# Editing an antibody against a group II truncated hemoglobin

How does an antibody grip a surface where small nonpolar side chains, exposed backbone and charged arginines lie side by side? Covering nonpolar groups is usually favorable, but polar groups that lose their water need new partners. That is the problem posed by the helices and loops of this site on a group II truncated hemoglobin from Gammaproteobacteria.

Target sequence: MAHFGEGDASFQAAGGYEGICQLVDDFYQIMDGSEGAADVRRLYPEDLSEAHDKLTRFLCGWLGGPRLYLERYGQISIPAFHVRWAVNEAERDIWLSCMADAIERQDWSGAFKEYLMTQLRVPADRIVLASQAVRHR

Starting antibody Fv: VH: QVQLQESGPGLVKPSQTLSLTCSFSGFSVTYPFYYDGWIRQPSGKGLEWLAYIGRDGSTYYNPSLKSRLTISKDTSKNQVSLKITSVTAADTAVYFCARNEFGEFHYWGQGTLVTVSS VL: DIQMTQSTSSLSASVGDRVTITCRASQRIDVFLAWYQQKPGKAVKLLIYYVIVLQSGVPSRFSGSGSGTDYTLTISSLQQEDFATYFCQQYYSDSLTFGQGTKLEIK

Predicted complex (target, then binder):
């Protein structure tokens, strides 16, 4: 059985770079085609090619694969990433909904889909707590 | 149960390189956004973050010390190491390893004292 | 770097007292402020993050508040085990910084 979160096991379970690229294709397709995602979509440029490349490369490293984001874009600012989502609770929820839908479309095992959704819930729960703190300022 | 254990030389002579290792155990690794690193505390003083390294190998350094610091990891051993070059008495401190999640240090070791003395 | 200042280095109090410890950032840090407790010979413990959120296992007598650049940690009814040194930390920027600490001593 795959040990998700160890080595590159999750990266391989996702089908490597190509599988992750398909996930990100579907994610942006869902965001573009959903009226409920318009608020999130307008945070992005009209041309999604850079956003697509950044997210794909980020997820490769996130799942234990090659560090393609670091290679091309340098180090990500972890605090800046969380600041962006801490002040926009509704748009964060829409983003996560689009990603959940994209994951469900993939020809992946149910075990891996469940693992990945569980991993996404951790940062989502943290962002909800940050949003609560923003509201209480 | 989660444990972090620092290992260090205790005593280092000035101008030498200080090497520290942290061993991590008991983590159920389900969240990939964590950063393992080092904080130090000179006697009677506050805490100073030195560096941390992400699961993907990305390194982050305190800018005021960056030229002297090297952080690395050995994933097969669940170990993170820090080197500080050209040490002086100002580097005498208790050194803590810690795991950072989302910017906060959620898990800390007990600390190991390193004394820089001629 | 964002400088974190705890203007009080030492505070004396009695069991049962309400204690407030302050922390000031050199620039706005929004909600990216954490509090830690340090006792001699023990691992440092995260108490509060995002200004107000208690870490699991932290007693409800601890609370946080503040915004912009000014933040406080409050202990509503001081217990014997709360005598320790308390540090704030910002994580708004990639260069993580701590306050210099406030030692809470028994009166």
């Amino acid at each position: 059985m795959a040990h998700f979160g160890e080595g590159d096991a999750s990266f391989q379970a996702a089908g490597g770079y190509e599988g992750i690229c398909q996930l990100v294709d579907d994610f942006y397709q869902i965001m573009d085609g959903s009226e409920g995602a318009a608020d999130v979509r307008r945070l992005y440029p009209e041309d999604l090619s850079e956003a697509h490349d950044k997210l794909t490369r980020f997820l490769c490293g996130w799942l234990g694969g090659p560090r393609l984001y670091l290679e091309r874009y340098g180090q990500i600012s972890i605090p800046a990433f969380h600041v962006r989502w801490a002040v926009n609770e509704a748009e964060r929820d829409i983003w996560l909904s689009c990603m959940a839908d994209a994951i469900e479309r993939q020809d992946w095992s149910g075990a891996f889909k469940e693992y990945l959704m569980t991993q996404l819930r951790v940062p989502a729960d943290r962002i909800v707590l940050a949003s609560q703190a923003v509201r209480h300022r | 149960q989660v444990q972090l254990q620092e290992s260090g030389p205790g005593l280092v002579k000035p101008s030498q390189t200080l090497s520290l290792t942290c061993s991590f155990s008991g983590f159920s690794v389900t969240y990939p956004f964590y950063y393992d690193g080092w904080i130090r505390q000179p006697s009677g003083k506050g805490l100073e973050w030195l560096a941390y390294i992400g699961r993907d190998g990305s390194t982050y350094y305190n800018p005021s010390l960056k030229s002297r610091l090297t952080i690395s990891k050995d994933t097969s051993k669940n170990q993170v190491s820090l080197k500080i070059t050209s040490v002086t008495a100002a580097d005498t401190a208790v050194y803590f390893c810690a795991r950072n999640e989302f910017g906060e240090f959620h898990y800390w070791g007990q600390g190991t004292l390193v004394t820089v003395s001629s | 770097d964002i400088q974190m200042t705890q203007s009080t280095s030492s505070l004396s109090a009695s069991v049962g007292d309400r204690v407030t410890i302050t922390c000031r950032a050199s620039q706005r840090i929004d909600v990216f402020l954490a509090w830690y407790q340090q006792k001699p010979g023990k691992a440092v413990k995260l108490l509060i993050y995002y200004v107000i959120v208690l870490q699991s296992g932290v007693p409800s007598r601890f609370s946080g508040s503040g915004s912009g650049t000014d933040y406080t940690l409050t202990i509503s009814s001081l217990q014997q085990e709360d005598f320790a040194t308390y540090f704030c930390q910002q994580y708004y920027s990639d260069s993580l910084t701590f306050g210099q600490g406030t030692k809470l001593e028994i009166k």

All structures and binding effects here are computed predictions, and none has been measured. The prefixes H: and L: mark the antibody's heavy and light chains, and residues without a prefix belong to the target. Numbering is sequential along each chain. Each candidate is made from, and compared with, the incumbent, meaning the best design so far.

## L:Y49E

If we make L:Y49E, do we lose affinity?

Result: Yes, predicted affinity falls sharply, and the starting design remains the incumbent. The framework residue L:Tyr49 lies against Arg126 and Leu129. Glutamate might seem a natural partner for arginine, but this candidate cannot be placed reliably on the target, so its contacts are unknown. A short, charged side chain is probably a poor substitute for a ring that can cover both leucine and arginine.

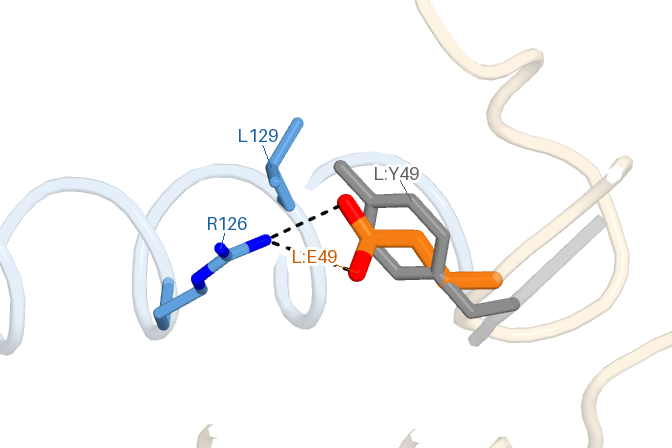
L:Y49E is shown beside Arg126 and Leu129, with the old side chain gray, the new one orange and target residues blue. These views use one predicted model apiece and draw its polar contacts as dashes; the description keeps to bonds found in a majority of the models.

## H:P32F

What is H:P32F likely to do to binding?

Result: It is predicted to enhance it, and this candidate becomes the incumbent. At this CDR-H1 position, proline and phenylalanine both rest against Trp62. With the partner unchanged, the gain may come from a broader nonpolar face meeting the tryptophan, or from freeing the loop of proline's backbone constraint.

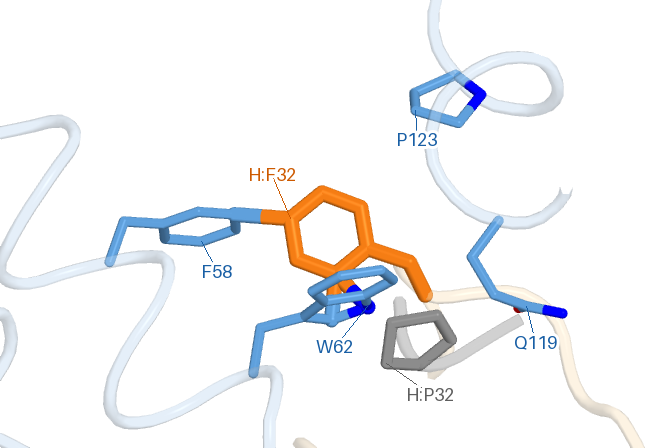
H:P32F is shown with Phe58, Trp62, Gln119 and Pro123.

## H:T59Q

Is the H:T59Q variant a weaker or stronger partner for the target?

Result: Apparently neither, by prediction, so the incumbent stays. This CDR-H2 residue hydrogen-bonds to Gln75 through its backbone, which works with either side chain. Elsewhere, L:Tyr92 gains contact with Val83, while L:Asp94 gains a hydrogen bond to Ser77 and contact with Pro79, but these bring no clear benefit.

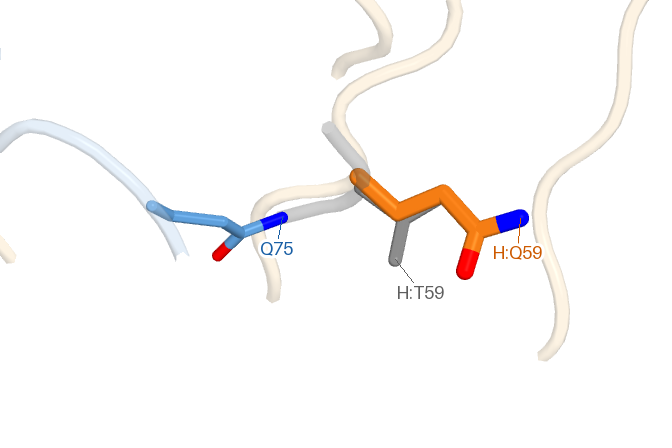
H:T59Q is shown next to Gln75.

## H:R55V+H:Y60W+L:Y92L

If we make H:R55V+H:Y60W+L:Y92L, do we lose affinity?

Result: No, modelled affinity is about the same, and the edits are not carried forward. In CDR-H2, H:Arg55 only grazes Gly5, whereas valine makes a backbone hydrogen bond to Arg67. Tryptophan keeps the contact that H:Tyr60 has with Gln75, but trades a hydrogen bond to the Ile76 backbone for contact with Ser77. In CDR-L3, both L:Tyr92 and its leucine replacement hardly reach Pro79. The effects may be individually small, or they may cancel.

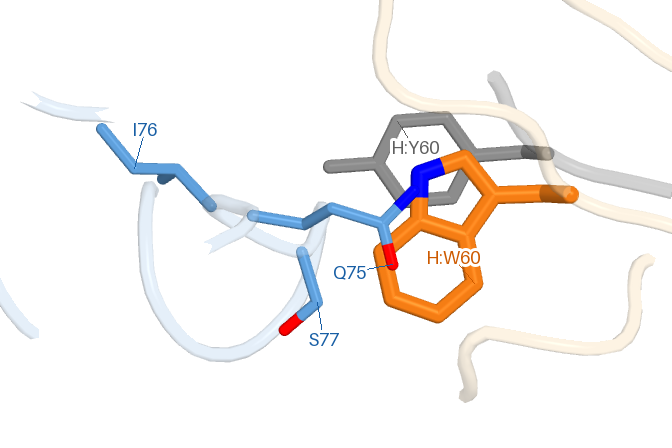
H:Y60W is shown with Gln75, Ile76 and Ser77.

## H:F102Q

What is H:F102Q likely to do to binding?

Result: It is predicted to diminish it greatly, and the incumbent stands. H:Phe102 in CDR-H3 nestles among His82, Val122, Pro123 and Arg126. Glutamine still touches Pro123 and makes a backbone hydrogen bond to His82, but loses Val122 and Arg126. New contacts of H:Tyr31 with Pro123 and L:Asp94 with Pro79 do not compensate. This patch seems to prefer a broad nonpolar ring to a flexible amide.

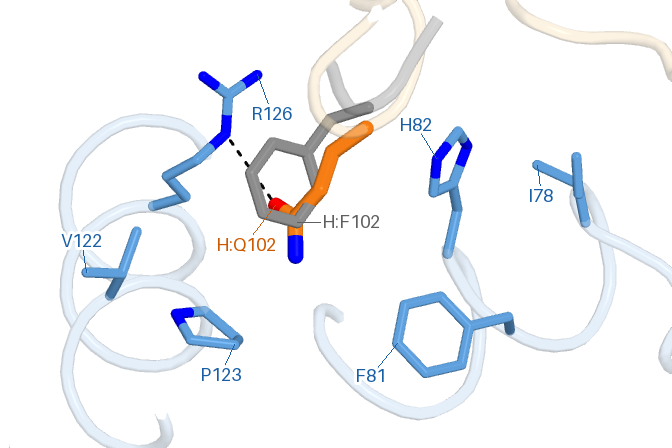
H:F102Q is shown among Ile78, Phe81, His82, Val122, Pro123 and Arg126.

## H:F102N

Is the H:F102N variant a weaker or stronger partner for the target?

Result: Weaker, the prediction says, so the edit is dropped. Asparagine retains the ring's contacts with His82 and Arg126 but gives up Val122 and Pro123, and L:Tyr50 loses its hydrogen bond to Arg126. Both amides thus cover only part of what phenylalanine covers, a plausible reason for their losses. The contacts do not explain why asparagine suffers less than glutamine.

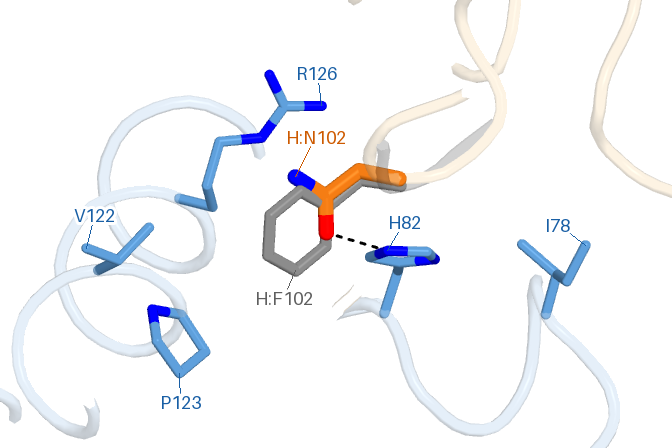
H:F102N is shown with Ile78, His82, Val122, Pro123 and Arg126.

## H:Y34F+H:F102D+L:Y91T

If we make H:Y34F+H:F102D+L:Y91T, do we lose affinity?

Result: Yes, computed affinity falls steeply, and the incumbent is unchanged. No trustworthy bound arrangement emerges. Before editing, H:Tyr34 in CDR-H1 has no lasting target contact, and L:Tyr91 in CDR-L3 only brushes Pro79 and Arg126. Suspicion therefore falls on replacing H:Phe102 with a charge beside the nonpolar Val122 and Pro123, although this candidate does not isolate that edit.

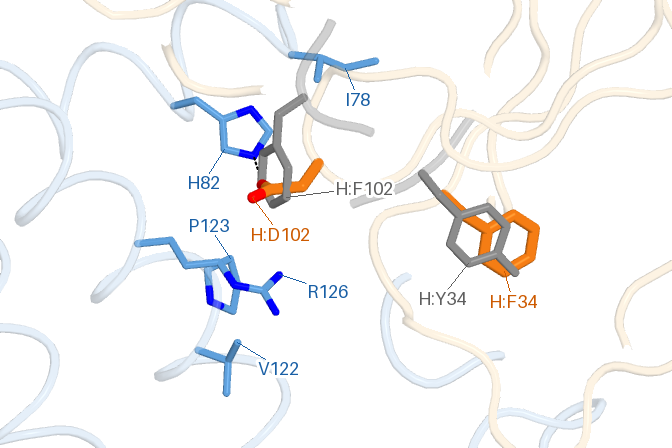
H:F102D and H:Y34F are shown with Ile78, His82, Val122, Pro123 and Arg126.

## L:V53W

What is L:V53W likely to do to binding?

Result: It is expected to enhance it, and the edit joins H:P32F in the new incumbent. In the previous incumbent, L:Val53 in CDR-L2 has no consistent hold on the target. Tryptophan lies against Leu129 and hydrogen-bonds to that residue's backbone. Its indole plausibly suits this helix because it offers greater reach, a nonpolar face and an NH donor together.

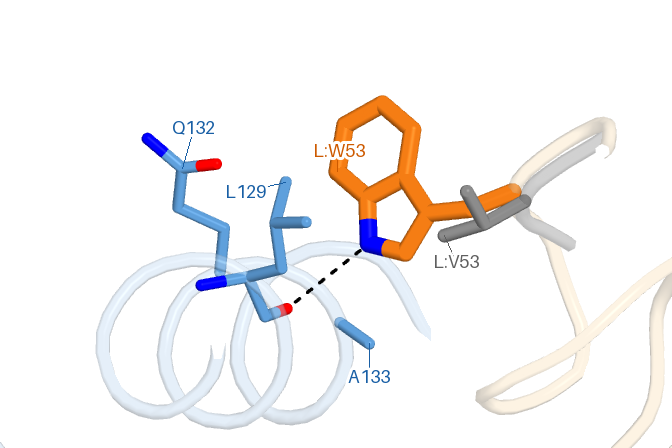
L:V53W is shown beside Leu129, Gln132 and Ala133.

## H:R55S

Is the H:R55S variant a weaker or stronger partner for the target?

Result: Neither, as modelled, and the incumbent keeps its arginine. H:Arg55 here touches Gly5 and Trp62 and hydrogen-bonds to their backbones, while serine makes no persistent contact. Those bonds may add little once the cost of dehydrating and immobilizing arginine is paid. That would also fit the neutral outcome of the earlier candidate with valine here.

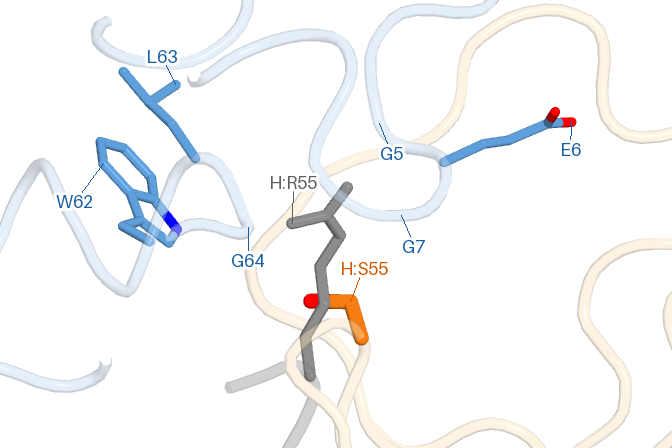
H:R55S is shown with Gly5, Glu6, Gly7, Trp62, Leu63 and Gly64.

## L:V51T

If we make L:V51T, do we lose affinity?

Result: No, predicted affinity is kept, but with no clear gain the incumbent stays. Neither valine nor threonine engages the target steadily at this CDR-L2 position. Exchanging a methyl for a hydroxyl preserves the branched shape and probably changes little that the target encounters.

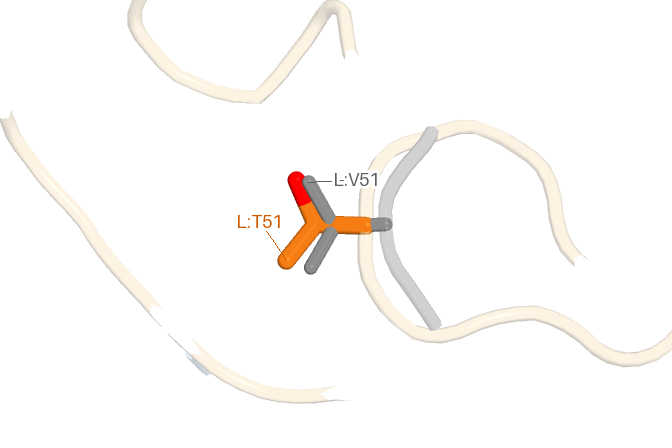
L:V51T is shown with no target residue near enough to draw.

## H:F102V+L:Y49D+L:Y50H

What is H:F102V+L:Y49D+L:Y50H likely to do to binding?

Result: It is predicted to diminish it severely, and none of the edits is kept. In the incumbent, H:Phe102 covers Val122, Pro123 and Arg126, and L:Tyr49 meets Arg126 and Leu129. L:Tyr50 in CDR-L2 lies over Arg126, Leu129 and Ala130, with hydrogen bonds to His82 and Arg126. The candidate's placement is too uncertain to yield contacts. Dismantling the aromatic cluster around Arg126 is a likely cause, but the blame cannot be divided among the edits.

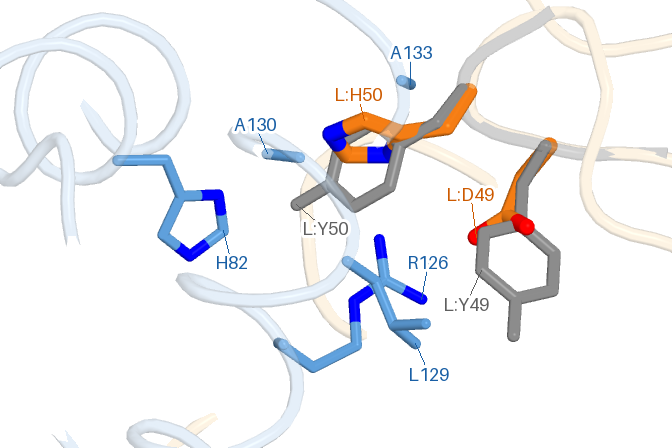
L:Y50H and L:Y49D, laid onto the earlier design's pose, are shown with His82, Arg126, Leu129, Ala130 and Ala133.

## H:F33G+L:Y91T+L:D94N

Is the H:F33G+L:Y91T+L:D94N variant a weaker or stronger partner for the target?

Result: Stronger, it appears from the prediction, and all three edits enter the incumbent. Glycine gives up the contacts that H:Phe33 in CDR-H1 makes with Phe58, Trp62 and Pro123. In CDR-L3, threonine loses the faint touch of L:Tyr91 on Pro79 and Arg126. L:Asp94 contacts and hydrogen-bonds to Ser77, whereas asparagine does both with Gln75.

The antibody also shifts on the target. H:Phe32 moves from Trp62 to Phe4, L:Val31 reaches Ala130, L:Phe32 reaches Ala80, and H:Asp56 loses its backbone hydrogen bond to Arg67. Removing bulky rings may let the surfaces settle into a better fit, though no single edit can be credited.

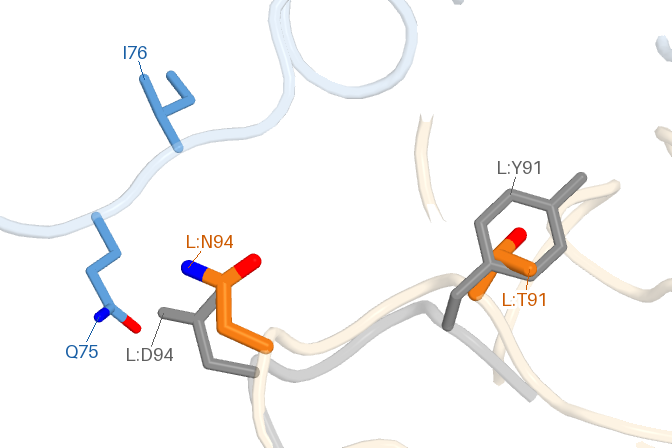
L:D94N and L:Y91T are shown with Gln75 and Ile76, the old binder laid onto the new pose.

## H:R55A+L:Y50E+L:N94H

If we make H:R55A+L:Y50E+L:N94H, do we lose affinity?

Result: Yes, expected affinity drops a long way, and the incumbent holds. The edits replace H:Arg55, hydrogen-bonded to the Gly5 backbone, and L:Asn94, hydrogen-bonded to Gln75. They also replace L:Tyr50, which spans Pro79, Arg126, Leu129 and Ala130 and hydrogen-bonds to Arg126. No dependable complex is obtained for the candidate. Since H:Arg55 tolerates earlier edits, the lost tyrosine is a likelier cause, though the other edits may contribute in the shifted pose.

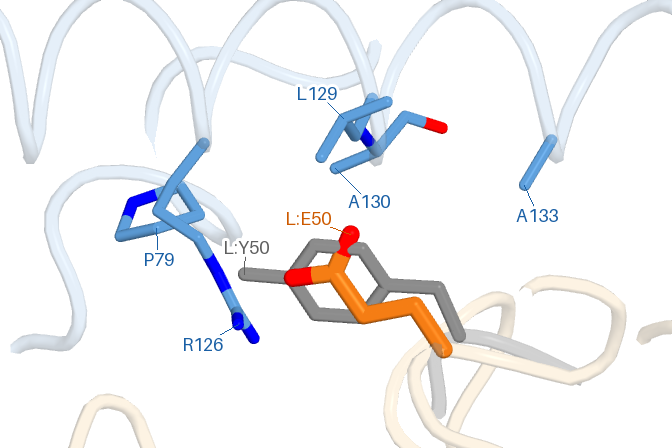
L:Y50E, laid onto the earlier design's pose, is shown with Pro79, Arg126, Leu129, Ala130 and Ala133.

## L:Y50V

What is L:Y50V likely to do to binding?

Result: It is predicted to diminish it, so the incumbent keeps its tyrosine. Valine reaches only Ala130, losing Pro79, Leu129 and both the contact and the hydrogen bond with Arg126. L:Tyr49 also parts from Leu129, and L:Ile52 from Arg137. Nonpolar character alone seems insufficient here, and tyrosine's long ring and hydroxyl may also help hold its neighbors against the target.

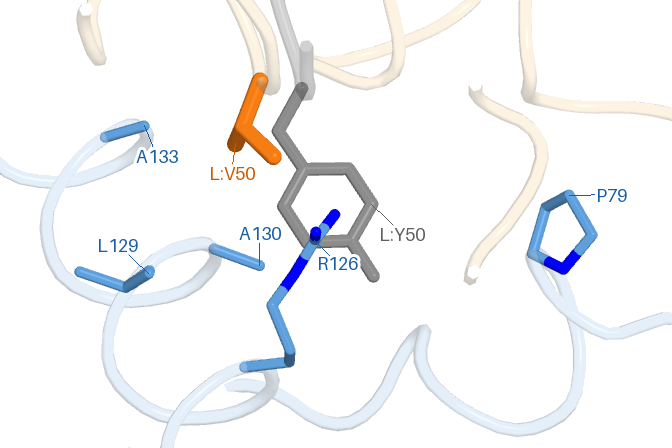
L:Y50V is shown with Pro79, Arg126, Leu129, Ala130 and Ala133.

## The final design

The best design overall carries H:P32F+H:F33G+L:V53W+L:Y91T+L:D94N. It is predicted to be a far better partner than the starting antibody, with moderate confidence in the modelled interface.

Final sequence: VH: QVQLQESGPGLVKPSQTLSLTCSFSGFSVTYFGYYDGWIRQPSGKGLEWLAYIGRDGSTYYNPSLKSRLTISKDTSKNQVSLKITSVTAADTAVYFCARNEFGEFHYWGQGTLVTVSS VL: DIQMTQSTSSLSASVGDRVTITCRASQRIDVFLAWYQQKPGKAVKLLIYYVIWLQSGVPSRFSGSGSGTDYTLTISSLQQEDFATYFCQQTYSNSLTFGQGTKLEIK

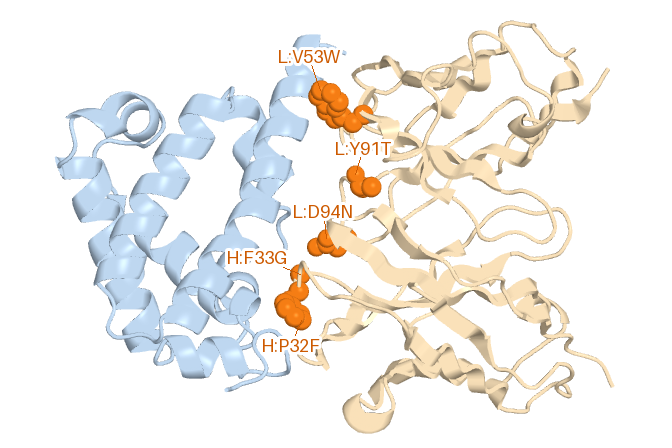
The final complex is shown with the target pale blue, the binder pale orange and side chains that differ from the start as orange spheres.

## What does this target want from a binder?

The predictions favor aromatic cover along the helix from Val122 to Ala130. That means a broad nonpolar ring at H:Phe102, and rings at L:Tyr49 and L:Tyr50 against Arg126 and Leu129, the latter also offering a hydrogen bond. They reward larger aromatics at L:Trp53, beside Leu129, and at H:Phe32, which ends up among Phe4, Gly5, Tyr115 and Gln119.

In the final model, H:Glu104 forms a salt bridge with Arg126. Nonpolar contacts come from H:Tyr31 at Val122, L:Phe32 at Pro79 and Val83, and L:Val31 and L:Ile52 around Ala133, although no edit tests these positions. There appears to be more freedom at H:Arg55, H:Thr59 and L:Val51. Bulk is not favored everywhere, since H:F33G+L:Y91T+L:D94N helps as a set.

The predictions argue against trading the rings around Arg126 for smaller or more polar side chains. Every candidate that puts an acid in place of one fares far worse, alone or with other edits, despite the positive charge nearby.